# Side-chain replacements in an antibody Fv directed at a Pcc1-like subunit

The target was a Pcc1-like subunit of the KEOPS complex from Haloarculaceae, possibly a single domain of the protein.

Target sequence: MSLQATPPTEVSADVSLRVPRGGSETLEAGVAGVLAAVDGVEDVAVDRVTSVRPTWTDIRVDADVSLTLRVDDERNTADGRTELLQAGFGVMAVNCVDVTGDA

Starting Fv: VH: QVQLVQSGAEVKKPGASVKVSCKASGYTLTDYPMHWVRQAPGQGLEWMGRIDPENGKTKYAPRLQDRVTMTRDTSTSTVYMELSSLRSEDTAVYYCARLDDDEEKGKRPQDYWGQGTTVTVSS VL: DVVMTQSPLSLPVTLGQPASISCKSSQSLEGDYGTIMLNWFQQRPGQSPRRLIYKVSNRDSGVPDRFSGSGSGTDFTLKISRVEAEDVGVYYCMQNNQDPATFGQGTRLEIK

This is the structural model for those sequences.
């Protein structure tokens, strides 16, 4: 079984997100929801919220997050991890994507 | 620089439809919602709705919801507003506007408006 | 819908003197995290509108510091500390705390 499984990669990242207004019980749940919608993203934890900026259409949030990525080996590079996260709906910026361990 | 350029004036009969375009330049269209605001002659401003060009999701003013459709074409950096079943009270100047109010990294926001499109509905 | 009511509707002002425009909402404007989404727009004759103030009291980029906004609850004010000739136009408040966004009926500022 383990030889066939794509191993998870634990990462930390600095993100800037557009979080829907009024859709979640907590802001952290909204942040986690935006990131969890990205294919291959699991176990999102919000380590710190660094900025909260309500706008007309959404809440702009800057946060430090920890999450688990399950992606194909050829995409599991520094650029590939950043591109994967950055392509998510509501993801405005992704910085400082650091591998922190195997999960 | 950021610029919003709208299509030209339209004269329509009651019951017809009008489609106004708004071409964005100087920024990435999908980064900001686009709003539509109209102003009848001698009257104030009325918000009609918005579109999020990233995903095409819209929100319309309830008074217009049955008759308004907003769309985008990201390849031409253009948003559209279509108003159907036109009535004389729809005679107005129609504006597209980028009205983002985010204070990103301490930078003050700035709004941008199209030049306006006059739509005249006359029998 | 939140109704926004401005007063006065016509405001003749002497050059160099202060001006004050009131805007009252039909219900308290309370947004996420205590943010009040109350805005002020200026429309000069023959031009598109321009936002002056967002979130009650913050000036947009390029807006002169003679413009200031204040208020809370249902009562909001735009002040111009010294009116200049270029300030002629119609001023609108607008709330976007809840959809639909709604404008006040406008205040025409004129130099007398």

The site comprised a strand and loop running from Val52 to Arg60, together with Ser16, Arg18, Arg21 and the region around Phe89. Target residues carry no prefix, whereas H: and L: mark the binder's heavy and light chains, each numbered sequentially. All structures and outcomes were computed predictions, assessed at the interface, and none was measured. Each mutant was compared with its template, the best design so far.

## H:Asn55 to Thr

H:Asn55, in CDR-H2, grazed Phe89. The mutant scored level with the template and was set aside. Threonine made no lasting contact, suggesting that the original one mattered little.

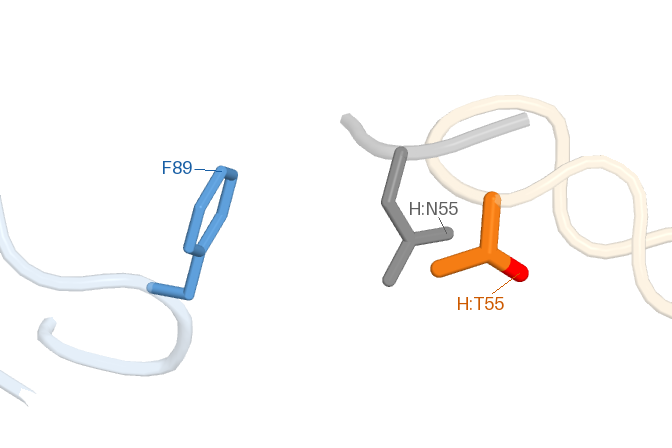
H:Asn55 to Thr beside Phe89, with the old side chain gray, the new one orange and the target blue. Dashes in these pictures mark polar contacts in a single prediction; the text counts only contacts that most of the models share.

## L:Thr35 to Ile

L:Thr35, in CDR-L1, rested against Pro54. The modelled interface deteriorated sharply. No reliable pose emerged, so intolerance of a larger, nonpolar side chain remained only a possible explanation.

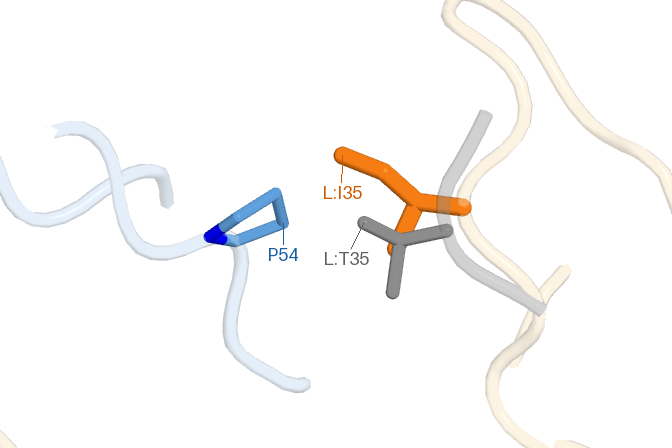
L:Thr35 to Ile near Pro54, overlaid on the earlier pose.

## H:Glu104 to Tyr

H:Glu104, in CDR-H3, made marginal contact with Arg53. The mutant scored above the starting design and became the template. Tyrosine lay against Ser16, and H:Tyr32 met Met92, so the ring probably extended the packed surface.

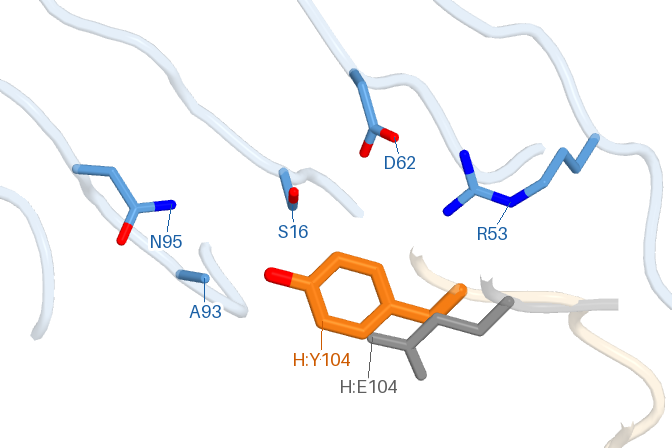
H:Glu104 to Tyr with Ser16, Arg53 and Asp62.

## H:Asp52 to Glu

H:Asp52, in CDR-H2, formed a salt bridge with Arg18. Lengthening it left predicted binding essentially unchanged, and the template stood. The bridge disappeared and H:Tyr104 moved from Ser16 to Met92, suggesting that this charge pair was dispensable or compensated.

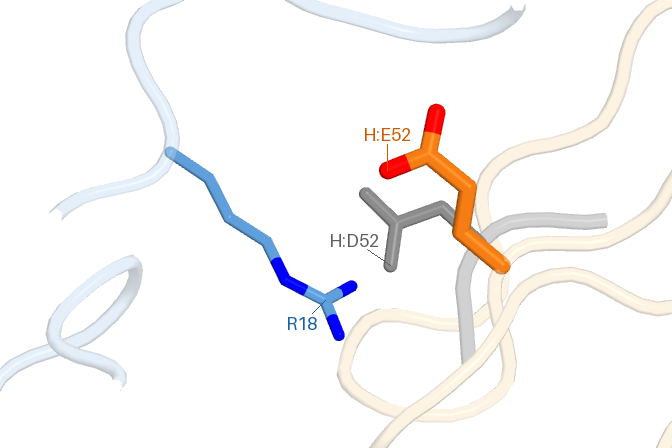
H:Asp52 to Glu beside Arg18.

## H:Glu54 to Tyr

H:Glu54, in CDR-H2, paired with Arg18, touched Phe89 and hydrogen-bonded to the Gly90 backbone. By the model, the mutant was about equally likely to bind, and it was not retained. Tyrosine kept only the Phe89 contact, where aromatic packing perhaps offset the lost polar interactions.

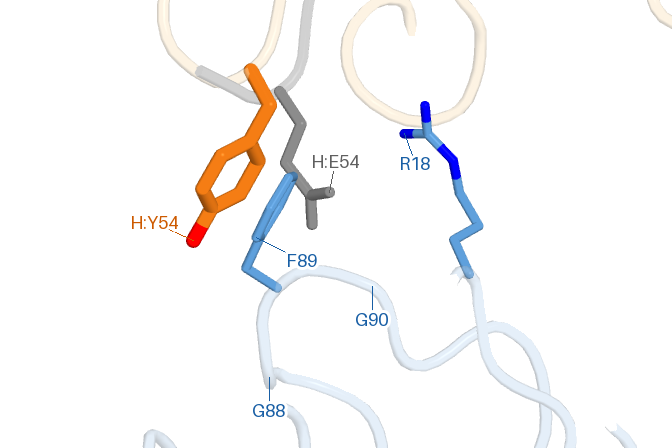
H:Glu54 to Tyr with Arg18, Phe89 and Gly90.

## H:Tyr104 to Ser

H:Tyr104 lay against Ser16. With serine, the design was expected to be a weaker binder. The small side chain only brushed Arg53, and H:Tyr32 left Met92, implying that a hydroxyl could not substitute for the whole ring.

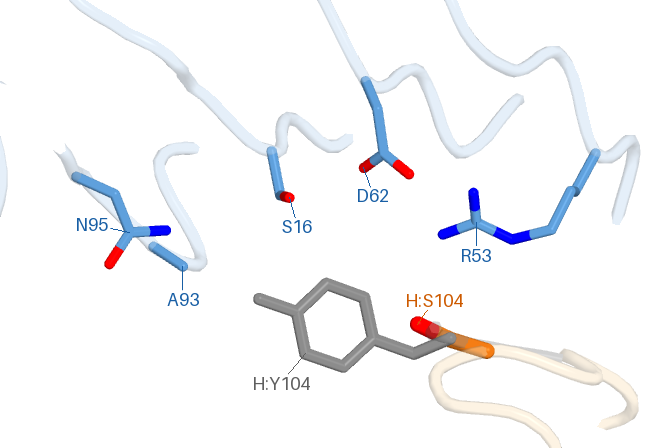
H:Tyr104 to Ser with Ser16 and Arg53.

## H:Asp31 to Glu, H:Asp52 to Glu, H:Glu54 to Tyr and L:Val56 to Ala

H:Asp31, in CDR-H1, skimmed Arg18 and Met92, while H:Asp52 and H:Glu54 both paired with Arg18; L:Val56, in CDR-L2, had no stable contact. The modelled interface improved, and all four replacements entered the template.

H:Glu31 made a backbone hydrogen bond with Arg18, H:Tyr54 packed against Arg18 and Phe89, and H:Tyr104 reached Met92. H:Glu52 only grazed Thr57, and L:Ala56 remained uninvolved. The replacements at H:52 and H:54 had each been neutral alone, so the gain presumably arose from the others or from the combination.

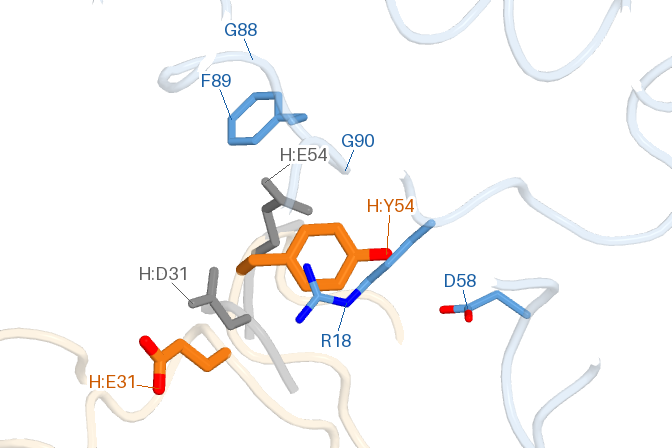
H:Glu54 to Tyr and H:Asp31 to Glu with Arg18 and Phe89.

## L:Ala101 to Ile

L:Ala101, in CDR-L3, was among the residues surrounding Trp56. The mutant scored below the template. Isoleucine still touched Trp56, but the framework residue H:Trp47 no longer did, and contacts at Arg18 rearranged. The added bulk may have crowded the tryptophan's pocket.

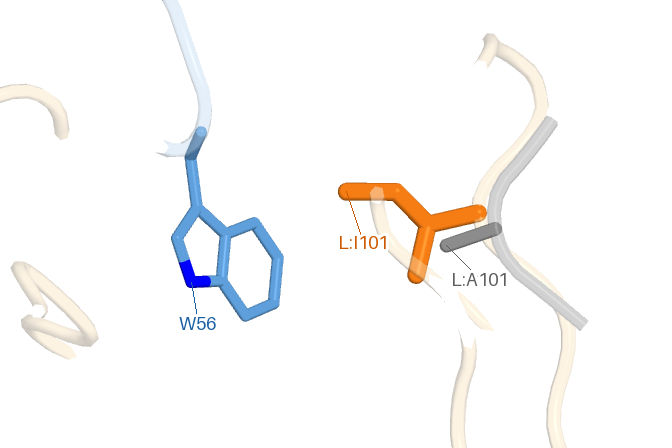
L:Ala101 to Ile beside Trp56.

## H:Pro33 to Gln, H:His35 to Phe, H:Tyr54 to Glu and H:Leu99 to Val

H:Pro33 contacted Thr57, H:His35 and H:Leu99 flanked Trp56, and H:Tyr54 met Arg18 and Phe89. The model made this mutant less likely to bind. Each position kept its partners, with H:Glu54 forming a salt bridge to Arg18, although H:Glu31 lost its hydrogen bond. A poorer fit around Trp56 was plausible, but no replacement could be singled out.

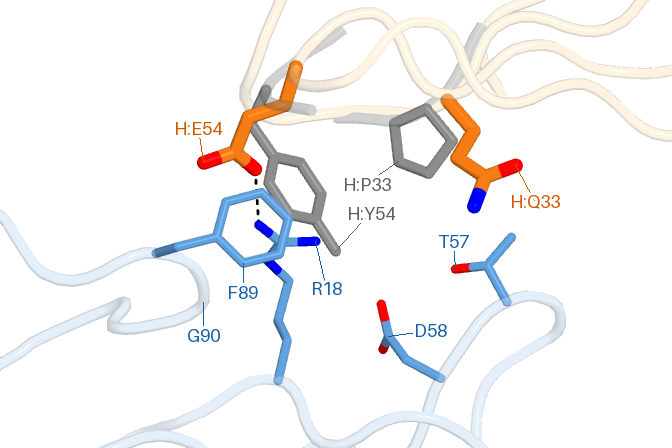
H:Tyr54 to Glu and H:Pro33 to Gln with Arg18, Thr57 and Phe89.

## H:Tyr54 to Glu, H:Glu103 to Asp, H:Gly106 to Asp and L:Ala56 to Val

H:Tyr54 rested on Arg18 and Phe89, H:Glu103 brushed Arg53, and the other two lacked lasting contacts. The modelled interface deteriorated. H:Glu54 paired with Arg18 but left Phe89, and H:Asp103 gained a backbone hydrogen bond with Arg53. H:Tyr104 also lost Met92 and L:Tyr33 lost Pro54, so reduced packing may have outweighed the polar gains.

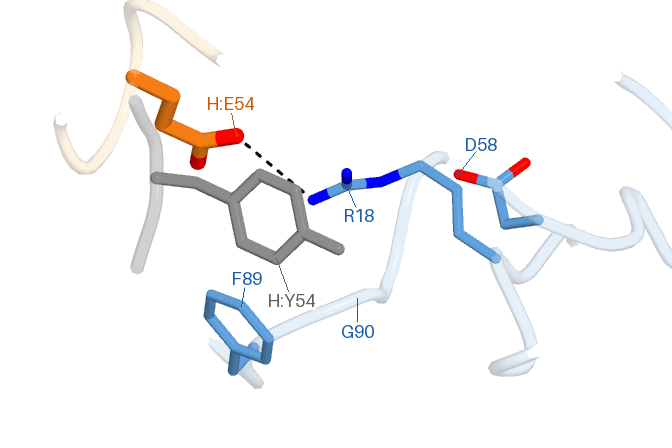
H:Tyr54 to Glu with Arg18 and Phe89.

## H:His35 to Asp

H:His35, in CDR-H1, packed against Trp56. The mutant scored far below the template. Aspartate scarcely reached Trp56, which exchanged its packing with H:Trp47 and L:Ala101 for H:Asp101 and L:Met37. A short, charged side chain probably made a poor wall for the indole ring.

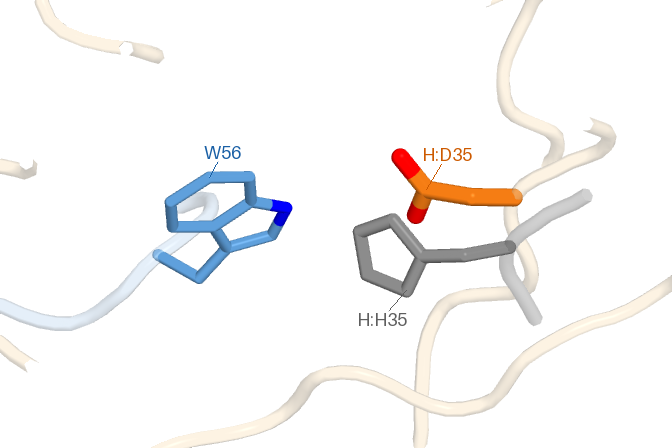
H:His35 to Asp beside Trp56.

## H:Asp102 to Tyr, H:Tyr104 to Asp, L:Glu30 to Lys and L:Asp60 to Asn

H:Asp102 formed salt bridges with Arg53 and Arg60, and H:Tyr104 touched Met92; neither light-chain residue engaged the target. A weaker binder was predicted. H:Tyr102 preserved the packing but not the bridges, and H:Asp104 lost contact. Either loss could have contributed, despite a new backbone hydrogen bond between L:Asn97 and Arg21.

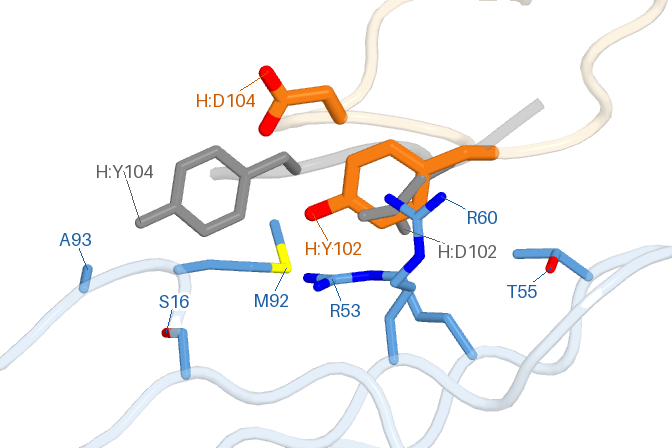
H:Asp102 to Tyr and H:Tyr104 to Asp with Arg53, Arg60 and Met92.

## L:Met94 to Tyr

L:Met94, in CDR-L3, lined the Trp56 pocket. Tyrosine made binding less likely, by the model. It too touched Trp56, so the contacts did not explain the decline; flexible methionine may simply have fitted better.

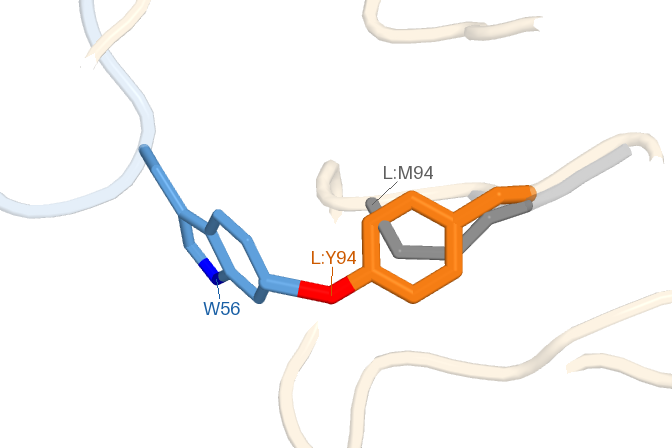
L:Met94 to Tyr beside Trp56.

## H:Pro33 to Thr, H:His35 to Asp, H:Glu103 to Trp and L:Tyr33 to Val

The heavy-chain residues respectively touched Thr57, Trp56 and, faintly, Arg53, while L:Tyr33 covered Val52 and Pro54. The modelled interface deteriorated greatly. The pose shifted, L:Val33 retained only Pro54, and H:Trp47 lost Trp56, although H:Asp35 hydrogen-bonded to it. That aspartate had been very damaging alone and was a likely contributor.

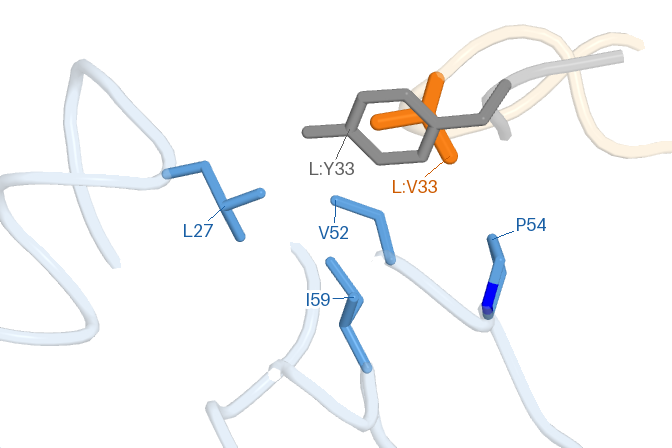
L:Tyr33 to Val with Leu27, Val52, Pro54 and Ile59.

## H:Lys57 to Glu

H:Lys57, in CDR-H2, had no persistent target contact. The mutant was expected to be a stronger binder and became the template. Glutamate made no contact either, but H:Glu52 now paired with Arg18 and touched Phe89. Arg18 also met H:Pro33, while losing its hydrogen bond with H:Glu31 and its packing with H:Tyr54. The charge reversal may have acted indirectly, making the loop more attractive to this arginine.

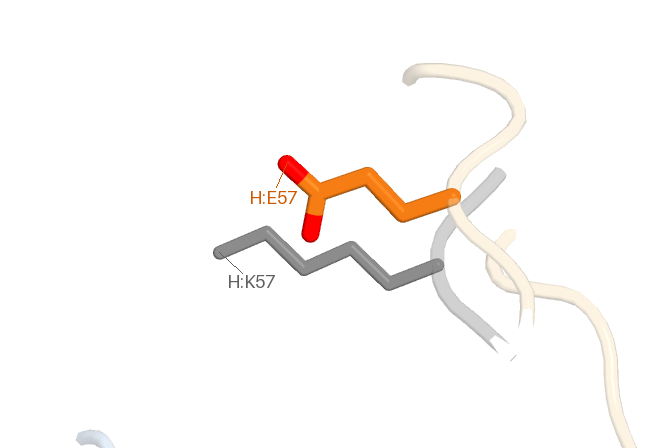
H:Lys57 to Glu, with no target residue near enough to be drawn.

## H:Glu31 to Asp, H:Glu52 to Asp, H:Tyr54 to Glu and H:Gln110 to Lys

H:Glu31 grazed Arg18, H:Glu52 engaged Arg18 and Phe89, and H:Gln110 had no stable partner. H:Tyr54 lay on Gly88 and Phe89, hydrogen-bonding to the Ala87 and Phe89 backbone. The mutant scored below the template. H:Asp52 and H:Glu54 both paired with Arg18, but H:Asp52 missed Phe89, H:Pro33 lost Arg18 and H:Tyr104 lost Ser16. Additional charge pairing apparently did not compensate for the lost packing.

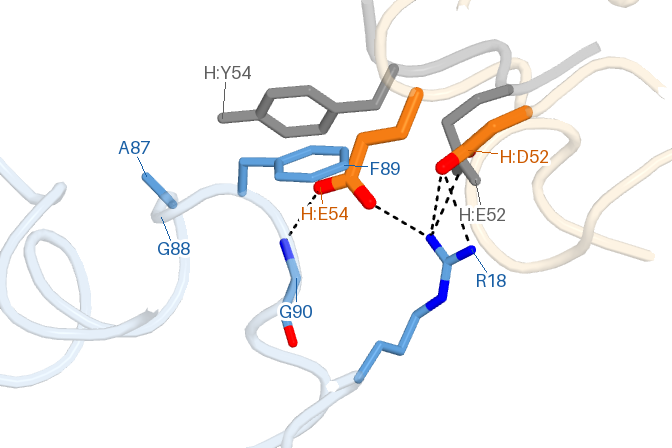
H:Tyr54 to Glu and H:Glu52 to Asp with Arg18, Ala87 and Phe89.

## H:Tyr54 to Ile, H:Asp102 to Gln, L:Asp32 to Leu and L:Asp99 to Leu

H:Tyr54 contacted Ala87 through Phe89, H:Asp102 paired with Arg53 and Arg60, L:Asp32 paired with Arg21, and L:Asp99 skimmed Trp56. A much weaker binder was predicted. H:Ile54 and H:Gln102 retained some packing, while the leucines made little or no contact. All those salt bridges vanished, as did that between H:Asp100 and Arg60, pointing to lost charge complementarity as a probable cause.

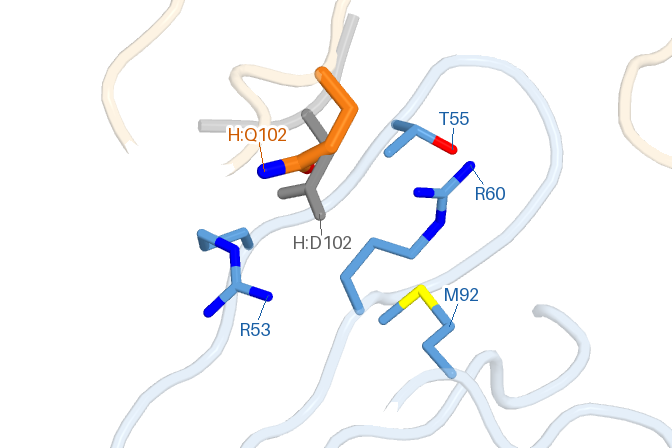
H:Asp102 to Gln with Arg53, Thr55 and Arg60.

## H:Asp101 to Phe

H:Asp101, in CDR-H3, touched Thr55 and hydrogen-bonded to the Trp56 backbone. By the model, the mutant was far less likely to bind. Phenylalanine kept Thr55 but bonded backbone to backbone with Pro54, and the pose shifted, bringing H:Glu52 to Arg60. The small hydrogen-bond acceptor had probably helped hold the target loop in register.

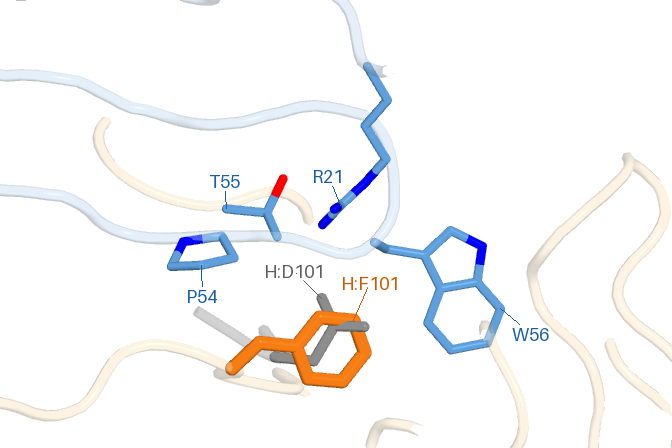
H:Asp101 to Phe with Pro54, Thr55 and Trp56, the earlier binder overlaid on the new pose.

## The resulting design and the preferences of the site

The best design was the template established by H:Lys57 to Glu. It also carried H:Asp31 to Glu, H:Asp52 to Glu, H:Glu54 to Tyr, H:Glu104 to Tyr and L:Val56 to Ala. It scored far above the starting Fv, and its interface was predicted with confidence.

Final Fv: VH: QVQLVQSGAEVKKPGASVKVSCKASGYTLTEYPMHWVRQAPGQGLEWMGRIEPYNGETKYAPRLQDRVTMTRDTSTSTVYMELSSLRSEDTAVYYCARLDDDEYKGKRPQDYWGQGTTVTVSS VL: DVVMTQSPLSLPVTLGQPASISCKSSQSLEGDYGTIMLNWFQQRPGQSPRRLIYKASNRDSGVPDRFSGSGSGTDFTLKISRVEAEDVGVYYCMQNNQDPATFGQGTRLEIK

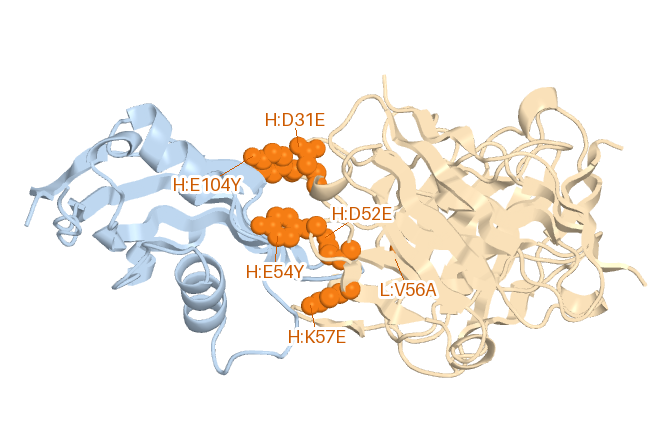
The final complex, with the target pale blue, the binder pale orange and the replaced side chains as orange spheres.

The predictions favored enclosing Trp56 with H:His35, H:Trp47, H:Leu99, L:Met94, L:Asn96 and a small L:Ala101, while H:Asp101 bonded to its backbone. Nearby, L:Tyr33 and L:Thr35 packed against Pro54. The target's arginines were best met by acids: H:Asp100 and H:Asp102 at Arg60, H:Asp102 also at Arg53, L:Asp32 at Arg21, and H:Glu52 at Arg18, with glutamate preferred to lysine at H:57. Tyrosine was favored at H:104, against Ser16 and Met92, and at H:54 beside Phe89, though there only in combination with other replacements.

The predictions disfavored greater bulk at L:35, L:94, L:101 and H:101, aspartate at H:35, and combinations that removed the acid at H:102.